The target was a DUF2284 domain-containing protein.

Target sequence: MGITRAKIIDSKTVTIGTWVRLKCQYGCGGYGECLTCPPYSPTPESTRKMLGEYTRGLLMQIEDIPARKEAKMSRTLKKIVVDLEREMFLDGYHKAFGMVSGPCRLCQKCNTKKGCKYPYLARPAMEACGIDVYQTARNNGFKLEVVKTEDACCSYISLILVT

Starting minibinder sequence: SRSRRRRRAERELRRYKPRRNRDELEEIVMRIVDEADSATTEEEQEAVLARLILRLLAIADSDDDDPDAKFIARLSIRVVLRALFPQ

The predicted pose of the binder on its target:
């Protein structure tokens, strides 16, 4: 499976930072390229309002990802989030909503003009929604460290807001 | 009188064919339930049940040719979800 840590969390532990969107806009170049990315993804203000409608969610992490496995684990995490959200919806959790790690890779090139071809599969990253992923991880006892070297392992985190 | 619900249930029961994969699934679920019962805090119990959901999802999503095992895994996920997220 790949997931190494999972926890039921209080939605209040999810931290929003308006600065997070600025890091996306002026960081490495994904801004504006996908409908799951800023400026198309929810604004931090919208995310804050959304979080107020929830009480609990599921935080999941894949730890210790070697560089050669990064793409596979990213796809694995996204599939887990989408599939579990659908199971929750079918069981009556109608507002369940998943957020992933990293940009959408469902299409070779996202058509930001026509709209998403796969709206039931595409999900924004937590950071694309304005979530401070490092602080949210710390609030919930998850370890999430900056990658120090090219060969160092990385970690991916995802969140499903449920009730 | 005629019941669409009863006919649906009968079709679902006929799709349930438990042999090798059912026994394996039951063993996984029972072991993890035992782990949850041995947990000392609600937070620990929730963590065990969350991991159970993830293991069940792996079965439901597998390229396994046994559709009955996938069906049971999805039902089990829903039972555990109701325990983790009471409505």
């Amino acid at each position: 499976m790949g997931i190494t840590r999972a926890k039921i969390i209080d939605s209040k532990t999810v931290t929003i930072g308006t600065w997070v969107r600025l890091k996306c806009q002026y960081g490495c170049g994904g801004y504006g390229e996908c409908l799951t990315c800023p400026p198309y993804s929810p604004t931090p203000e919208s995310t804050r309002k959304m979080l107020g409608e929830y009480t609990r969610g599921l935080l999941m992490q894949i730890e210790d990802i070697p560089a050669r496995k990064e793409a596979k684990m990213s796809r694995t995490l996204k599939k887990i989030v989408v599939d579990l959200e659908r199971e929750m919806f079918l069981d009556g959790y109608h507002k369940a909503f998943g957020m992933v790690s990293g940009p959408c890779r469902l299409c070779q090139k996202c058509n930001t003009k026509k709209g998403c071809k796969y709206p039931y599969l595409a999900r924004p990253a937590m950071e694309a929604c304005g979530i401070d992923v490092y602080q949210t991880a710390r609030n919930n006892g998850f370890k999430l460290e900056v990658v120090k070297t090219e060969d160092a392992c990385c970690s991916y985190i995802s969140l499903i807001l449920v009730t | 009188s005629r019941s669409r619900r009863r006919r649906r249930a009968e079709r679902e029961l006929r799709r349930y064919k438990p042999r090798r994969n059912r026994d394996e699934l039951e063993e996984i679920v029972m072991r993890i339930v035992d782990e949850a019962d041995s947990a000392t805090t609600e937070e620990e119990q929730e963590a065990v049940l969350a991991r159970l959901i993830l293991r069940l999802l792996a079965i439901a999503d597998s390229d396994d040719d046994d559709p009955d095992a996938k069906f049971i895994a999805r039902l089990s996920i829903r039972v555990v979800l109701r325990a983790l997220f009471p409505q």

All structures and outcomes here were computed predictions, and none was measured experimentally.

## Trial 1: Two tyrosines

Together, the binder swaps p.Arg51Tyr and p.Leu81Tyr were expected to hurt binding relative to the starting design, which remained the reference. Tyr51 gained contact with target Thr4. Where Leu81 had rested against target Met88, Tyr81 also hydrogen-bonded to target Asp91 and the Glu87 backbone. However, backbone hydrogen bonds to target Tyr93 and Arg56 disappeared, suggesting that the ring crowded this patch.

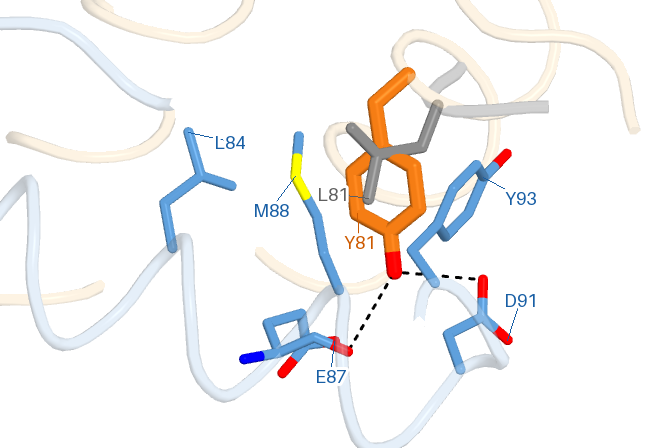
The p.Leu81Tyr swap, with the old side chain gray, the new one orange, and target Leu84, Glu87, Met88, Asp91 and Tyr93 blue. The close-ups each come from a single predicted structure, whose polar contacts are dashed; the discussion ignores those that don't recur across predictions.

## Trial 2: Positions 46 and 57

Pairing p.Glu46Met with p.Leu57Asn left predicted binding about the same, and neither was kept. Met46 lost the glutamate's salt bridge to target Arg56. In a shifted pose, Asn57 exchanged leucine's packing against target Ile80 and Asp83 for a hydrogen bond to the target's Ile3 backbone. Gains and losses may have balanced.

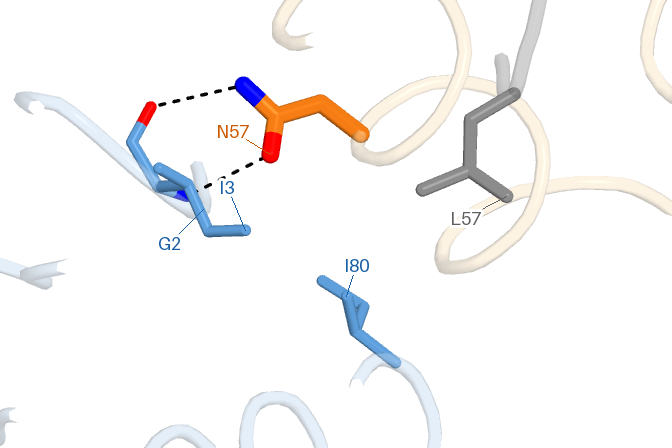
The p.Leu57Asn swap near target Gly2, Ile3 and Ile80, with the old binder superimposed on the new pose.

## Trial 3: Positions 30 and 57

The swaps p.Met30Glu and p.Leu57Ile were expected to make little difference, so the reference stood. Binder position 30 had no lasting target contact in either form. Ile57, hydrophobic like leucine, still lay against target Ile80 and Asp83 and additionally reached target Leu84.

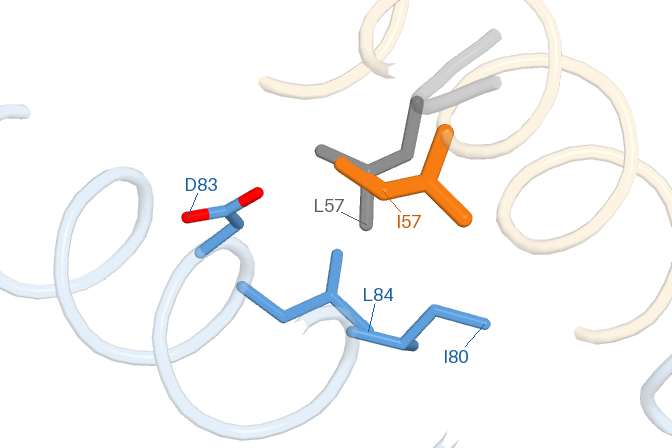
The p.Leu57Ile swap beside target Ile80, Asp83 and Leu84.

## Trial 4: Positions 46, 81 and 82

Combining p.Glu46Trp, p.Leu81Arg and p.Arg82Lys was expected to hurt greatly, and the set was discarded. The binder could not be placed reliably, leaving its new contacts unknown. Trp46 could not reproduce the salt bridge to target Arg56, and Arg81 put a charge where leucine had met the target's hydrophobic Met88. Either might have contributed, as might shortening binder Arg82, a partner of target Asp91.

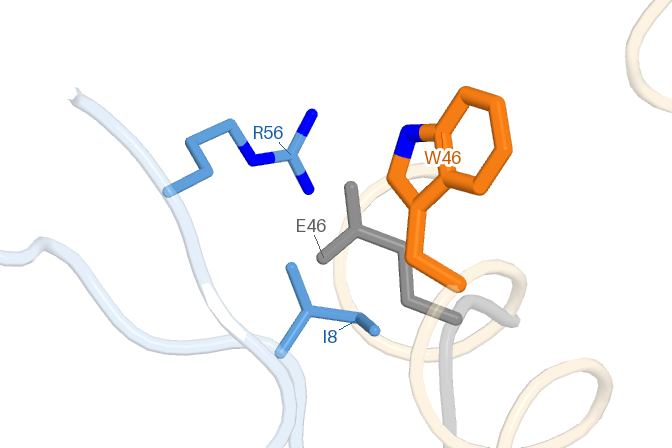
The p.Glu46Trp swap near target Ile8 and Arg56, with the variant superimposed on the earlier pose.

## Trial 5: Two leucines in helix 3

The pair p.Leu49Val and p.Leu54Glu was expected to help, and this design became the reference. Leu49 had made no stable contact, whereas Val49 nestled against target Ala6 and Leu58. Binder position 54 moved from target Ile3 to Thr4 as the pose shifted, and binder Ile53 settled against target Thr4 and Met60. This packing on the target's strands plausibly outweighed the lost salt bridges to its Lys7 and Arg56, although neither swap was tested alone.

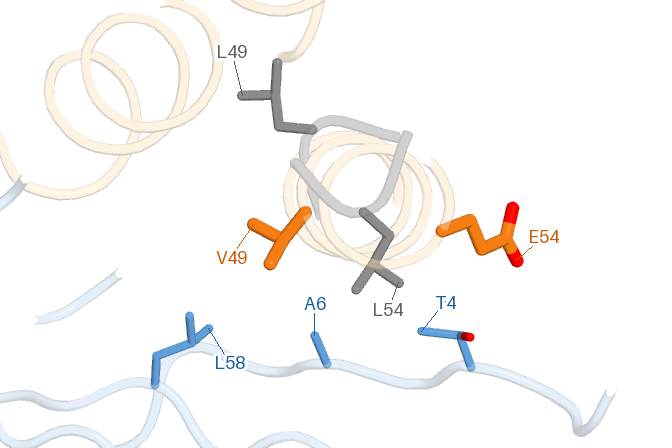
The p.Leu54Glu and p.Leu49Val swaps near target Thr4, Ala6 and Leu58, with the old binder superimposed on the new pose.

## Trial 6: Two glutamates

No appreciable change was predicted for p.Glu42Gln with p.Glu54Lys, and both were dropped. Binder position 42 still only grazed target Lys7. Lys54 leaned on target Thr4 as glutamate had, suggesting that this neutral partner tolerated either charge.

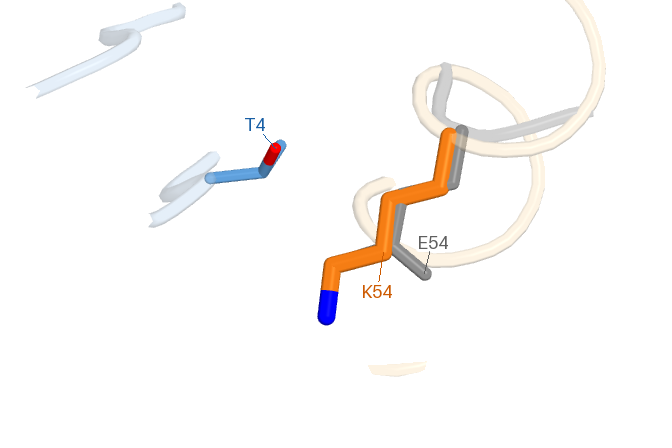
The p.Glu54Lys swap beside target Thr4.

## Trial 7: Neighbors in helix 4

The swaps p.Ile77Tyr and p.Arg78Glu were expected to hurt severely and were rejected. Tyr77 retained isoleucine's contacts with target Asp83, Leu84 and Glu87. Arg78, however, had formed a salt bridge with target Glu87, and Glu78 now set one negative charge beside another. Repulsion was a likely contributor, though binder Asp61 also lost its bridge to target Lys72.

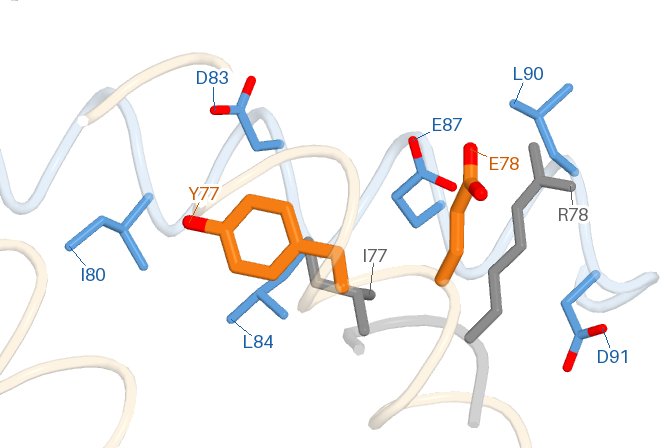
The p.Ile77Tyr and p.Arg78Glu swaps facing target Asp83, Leu84, Glu87 and Asp91.

## Trial 8: Helix 1 and the tail

Taken together, p.Arg8Phe, p.Phe85Tyr and p.Gln87Asp were expected to hurt, so the reference held. Phe8 lost arginine's salt bridge to target Asp91, although binder Arg78 gained one. Tyr85 gave up phenylalanine's packing with target Ile8 and Gly57, and Asp87 lost glutamine's hold on target Tyr93 and the Asp91 backbone. Any of these losses could have mattered.

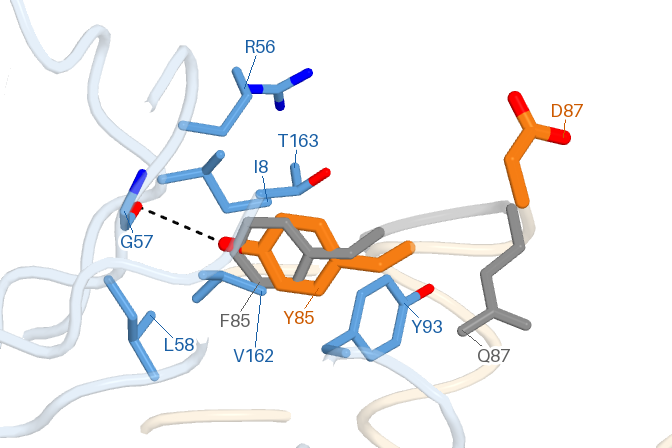
The p.Phe85Tyr and p.Gln87Asp swaps near target Ile8, Arg56, Gly57, Tyr93 and Val162.

## Trial 9: Two positive charges

Introducing p.Ile77Lys and p.Gln87Arg was expected neither to help nor to hurt, and neither was retained. Lys77 preserved isoleucine's packing and added a salt bridge to target Asp83, while Arg87 reproduced glutamine's contacts. Packing lost by binder Arg74 and Arg78 may have offset the new bridge.

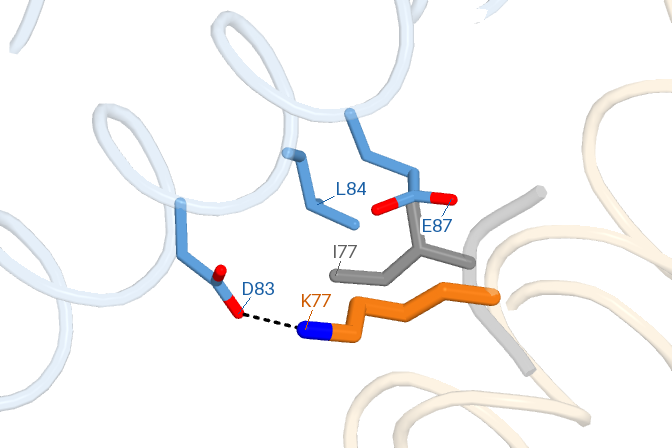
The p.Ile77Lys swap beside target Asp83, Leu84 and Glu87.

## Trial 10: Positions 61, 81 and 86

With p.Asp61Val, p.Leu81Ile and p.Pro86Ser, predicted binding stayed roughly level, and the reference was unchanged. Val61 forfeited the salt bridge to target Lys72, so that bridge appeared dispensable here. Ile81 kept contact with target Met88 and added Tyr93. Ser86, like proline, merely brushed the target.

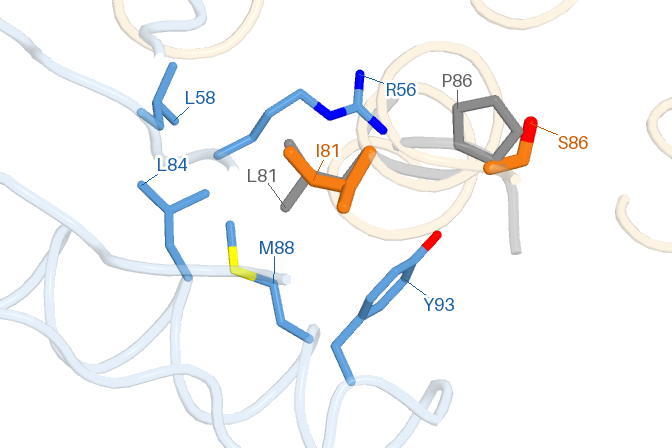
The p.Leu81Ile and p.Pro86Ser swaps near target Arg56, Met88 and Tyr93.

## Trial 11: Positions 42, 53 and 87

The combination of p.Glu42Asp, p.Ile53Leu and p.Gln87Asp was expected to hurt and was set aside. Asp42 lost a marginal contact, while Leu53 added target Ile80 to isoleucine's partners. Asp87 again lacked the hydrogen bond to the target's Asp91 backbone. Unlike glutamine or arginine, a charged aspartate side chain cannot donate such a bond, which may partly explain the result.

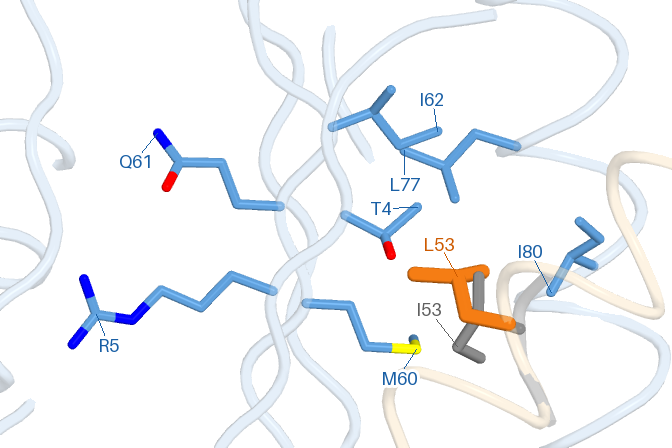
The p.Ile53Leu swap among target Thr4, Met60, Ile62 and Ile80.

## Trial 12: Positions 50 and 74

Little effect was expected from p.Ala50Ile with p.Arg74Gln, and the reference remained. Ile50 extended alanine's contact with target Thr4 to Arg5 and Ala6, whereas Gln74 lost arginine's contact with target Glu87. The changes may have canceled, or both may have mattered little.

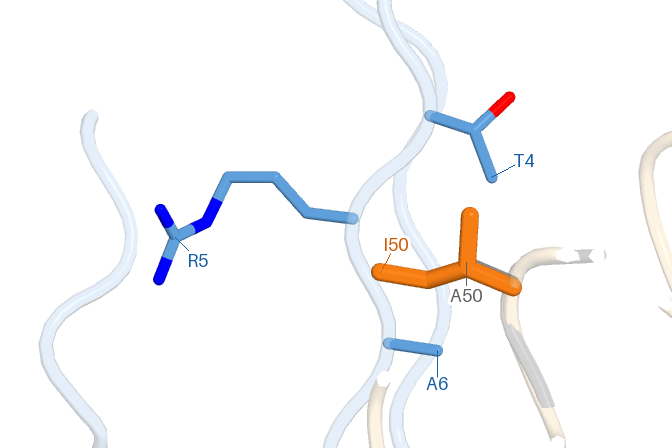
The p.Ala50Ile swap beside target Thr4, Arg5 and Ala6.

## Trial 13: Positions 56, 57 and 82

As a group, p.Leu56Tyr, p.Leu57Ile and p.Arg82Lys were expected to hurt and went no further. Tyr56 gained a hydrogen bond to target Asp83 but left target Leu84, and position 57 moved from target Met1 and Ile80 to Ile62 and Met73. Lys82 kept the salt bridge to target Asp91 without arginine's packing. Binder Arg74 also approached the target's Lys79 and Arg86, possibly adding repulsion.

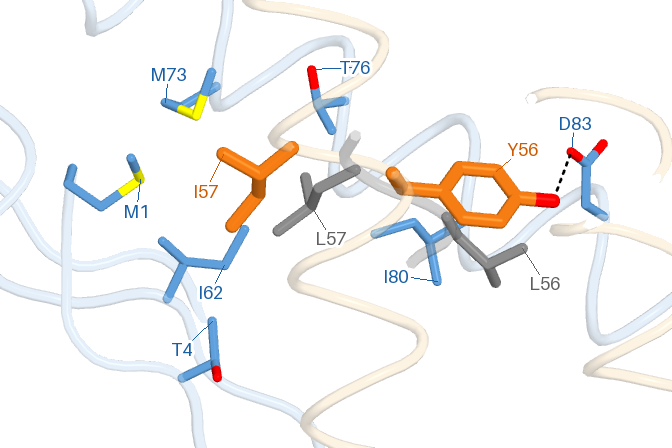
The p.Leu57Ile and p.Leu56Tyr swaps near target Met1, Ile62, Met73, Ile80 and Asp83.

## Trial 14: Positions 8, 57 and 78

The swaps p.Arg8Met, p.Leu57Glu and p.Arg78Asp were expected to hurt badly, and none was kept. No dependable model of the complex emerged. In the reference, binder Arg8 and Arg78 had paired with target Asp91 and Glu87, respectively, and Leu57 had covered target Met1 and Ile80. Removing those positive charges and introducing acids probably suited neither patch.

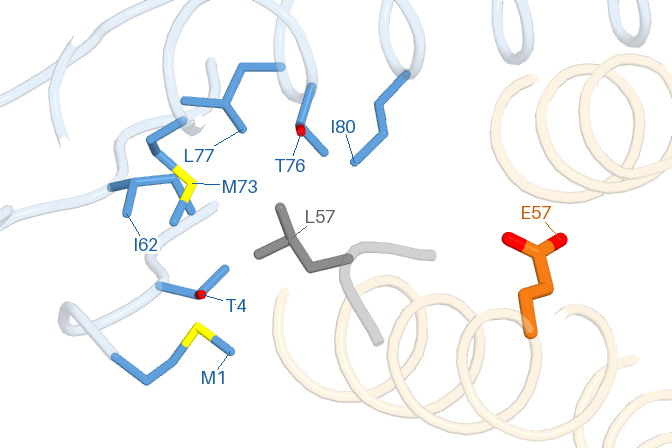
The p.Leu57Glu swap near target Met1, Met73 and Ile80, with the variant superimposed on the earlier pose.

## Trial 15: Along helix 3

Making p.Val49Ala, p.Ala50Val and p.Ile53Leu together was expected to hurt, leaving the reference in place. The pose shifted, with Ala49 releasing target Ala6 and Leu58 and Val50 taking them over. Leu53 met target Leu84 instead of Thr4 and Met60. The rearranged hydrophobic surface apparently fitted less well, despite new hydrogen bonds to the target backbone.

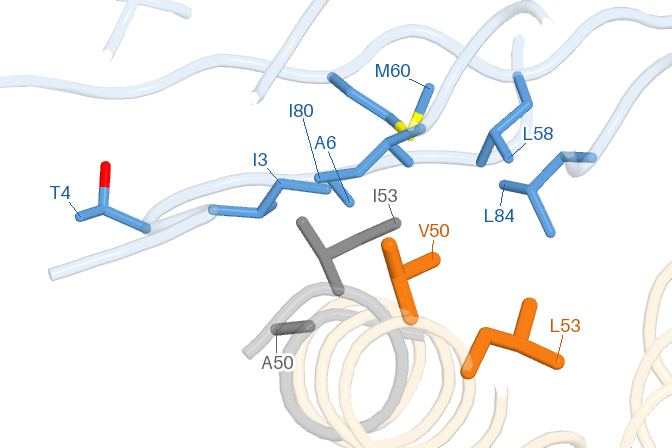
The p.Ala50Val and p.Ile53Leu swaps among target Thr4, Ala6, Leu58, Met60 and Leu84.

## Trial 16: Positions 45 and 53

The pair p.Gln45Thr and p.Ile53Met was expected to hurt and was not adopted. Binder position 45 only skimmed target Ile8 before and after. Met53 kept target Thr4 and Met60 and added Ile80, while binder Ile77 lost target Asp83. These contacts did not clearly explain the outcome.

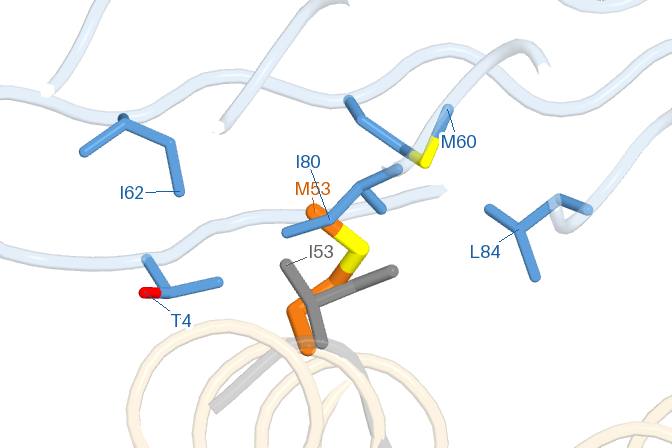
The p.Ile53Met swap near target Thr4, Met60 and Ile80.

## Trial 17: Three leucines

Jointly, p.Leu56Val, p.Leu57Arg and p.Leu81Ala were expected to help, giving a new reference. Val56 kept target Ile80 but released target Leu84. Where Leu57 had offered only packing, Arg57 lay along target Met73 and Ile80 and hydrogen-bonded to target Thr4 and the backbones of Met1 and Gly2. Ala81 retained target Met88 and gained packing and a backbone hydrogen bond with target Tyr93. Arginine's reach and alanine's compactness may both have contributed, but their effects were not separated.

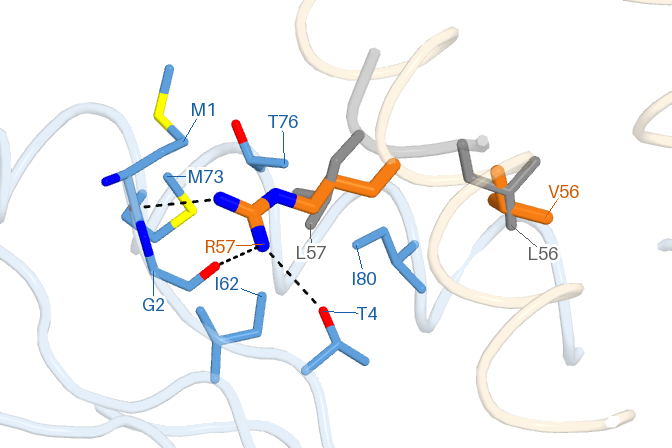
The p.Leu57Arg and p.Leu56Val swaps near target Met1, Gly2, Thr4, Met73 and Ile80.

## What the predictions favored

The best design came from trial 17 and carried p.Leu49Val, p.Leu54Glu, p.Leu56Val, p.Leu57Arg and p.Leu81Ala. Its interface was confidently modeled, and it was predicted to bind far better than the start.

Final sequence: SRSRRRRRAERELRRYKPRRNRDELEEIVMRIVDEADSATTEEEQEAVVARLIERVRAIADSDDDDPDAKFIARLSIRVVARALFPQ

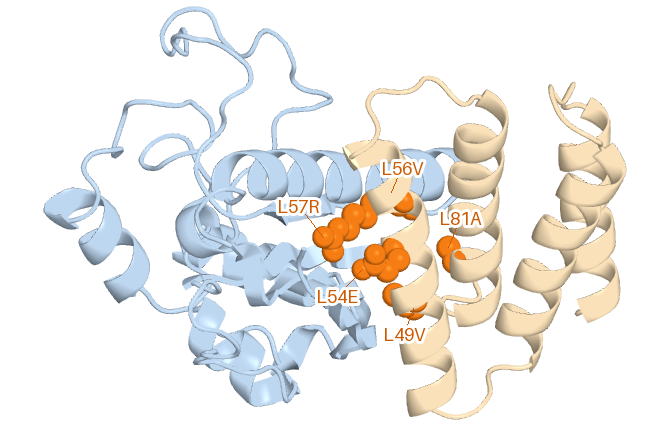
The final complex, with the target pale blue, the binder pale orange and side chains differing from the start as orange spheres.

On binder helix 3, the predictions favored compact hydrophobic side chains: Val49 against target Ala6 and Leu58, Ile53 against target Thr4 and Met60, and Val56 against target Ile80. At binder position 57, the best design used arginine, combining a long nonpolar stem with hydrogen-bond donors for the target's N-terminal backbone.

Facing the target's acidic Glu87 and Asp91, they favored positive charge, supplied by binder Arg78, Arg82 and Arg8. Around target Met88 and Tyr93, they favored a small or aliphatic residue at binder position 81, phenylalanine at 85 and a hydrogen-bond donor at 87.

The predictions argued most strongly against designs with an acid at binder position 78. They also disfavored designs with tyrosine or arginine at 81, aspartate at 87, lysine at 82, or leucine or methionine at 53. Because every trial combined swaps, each of these preferences remained an inference.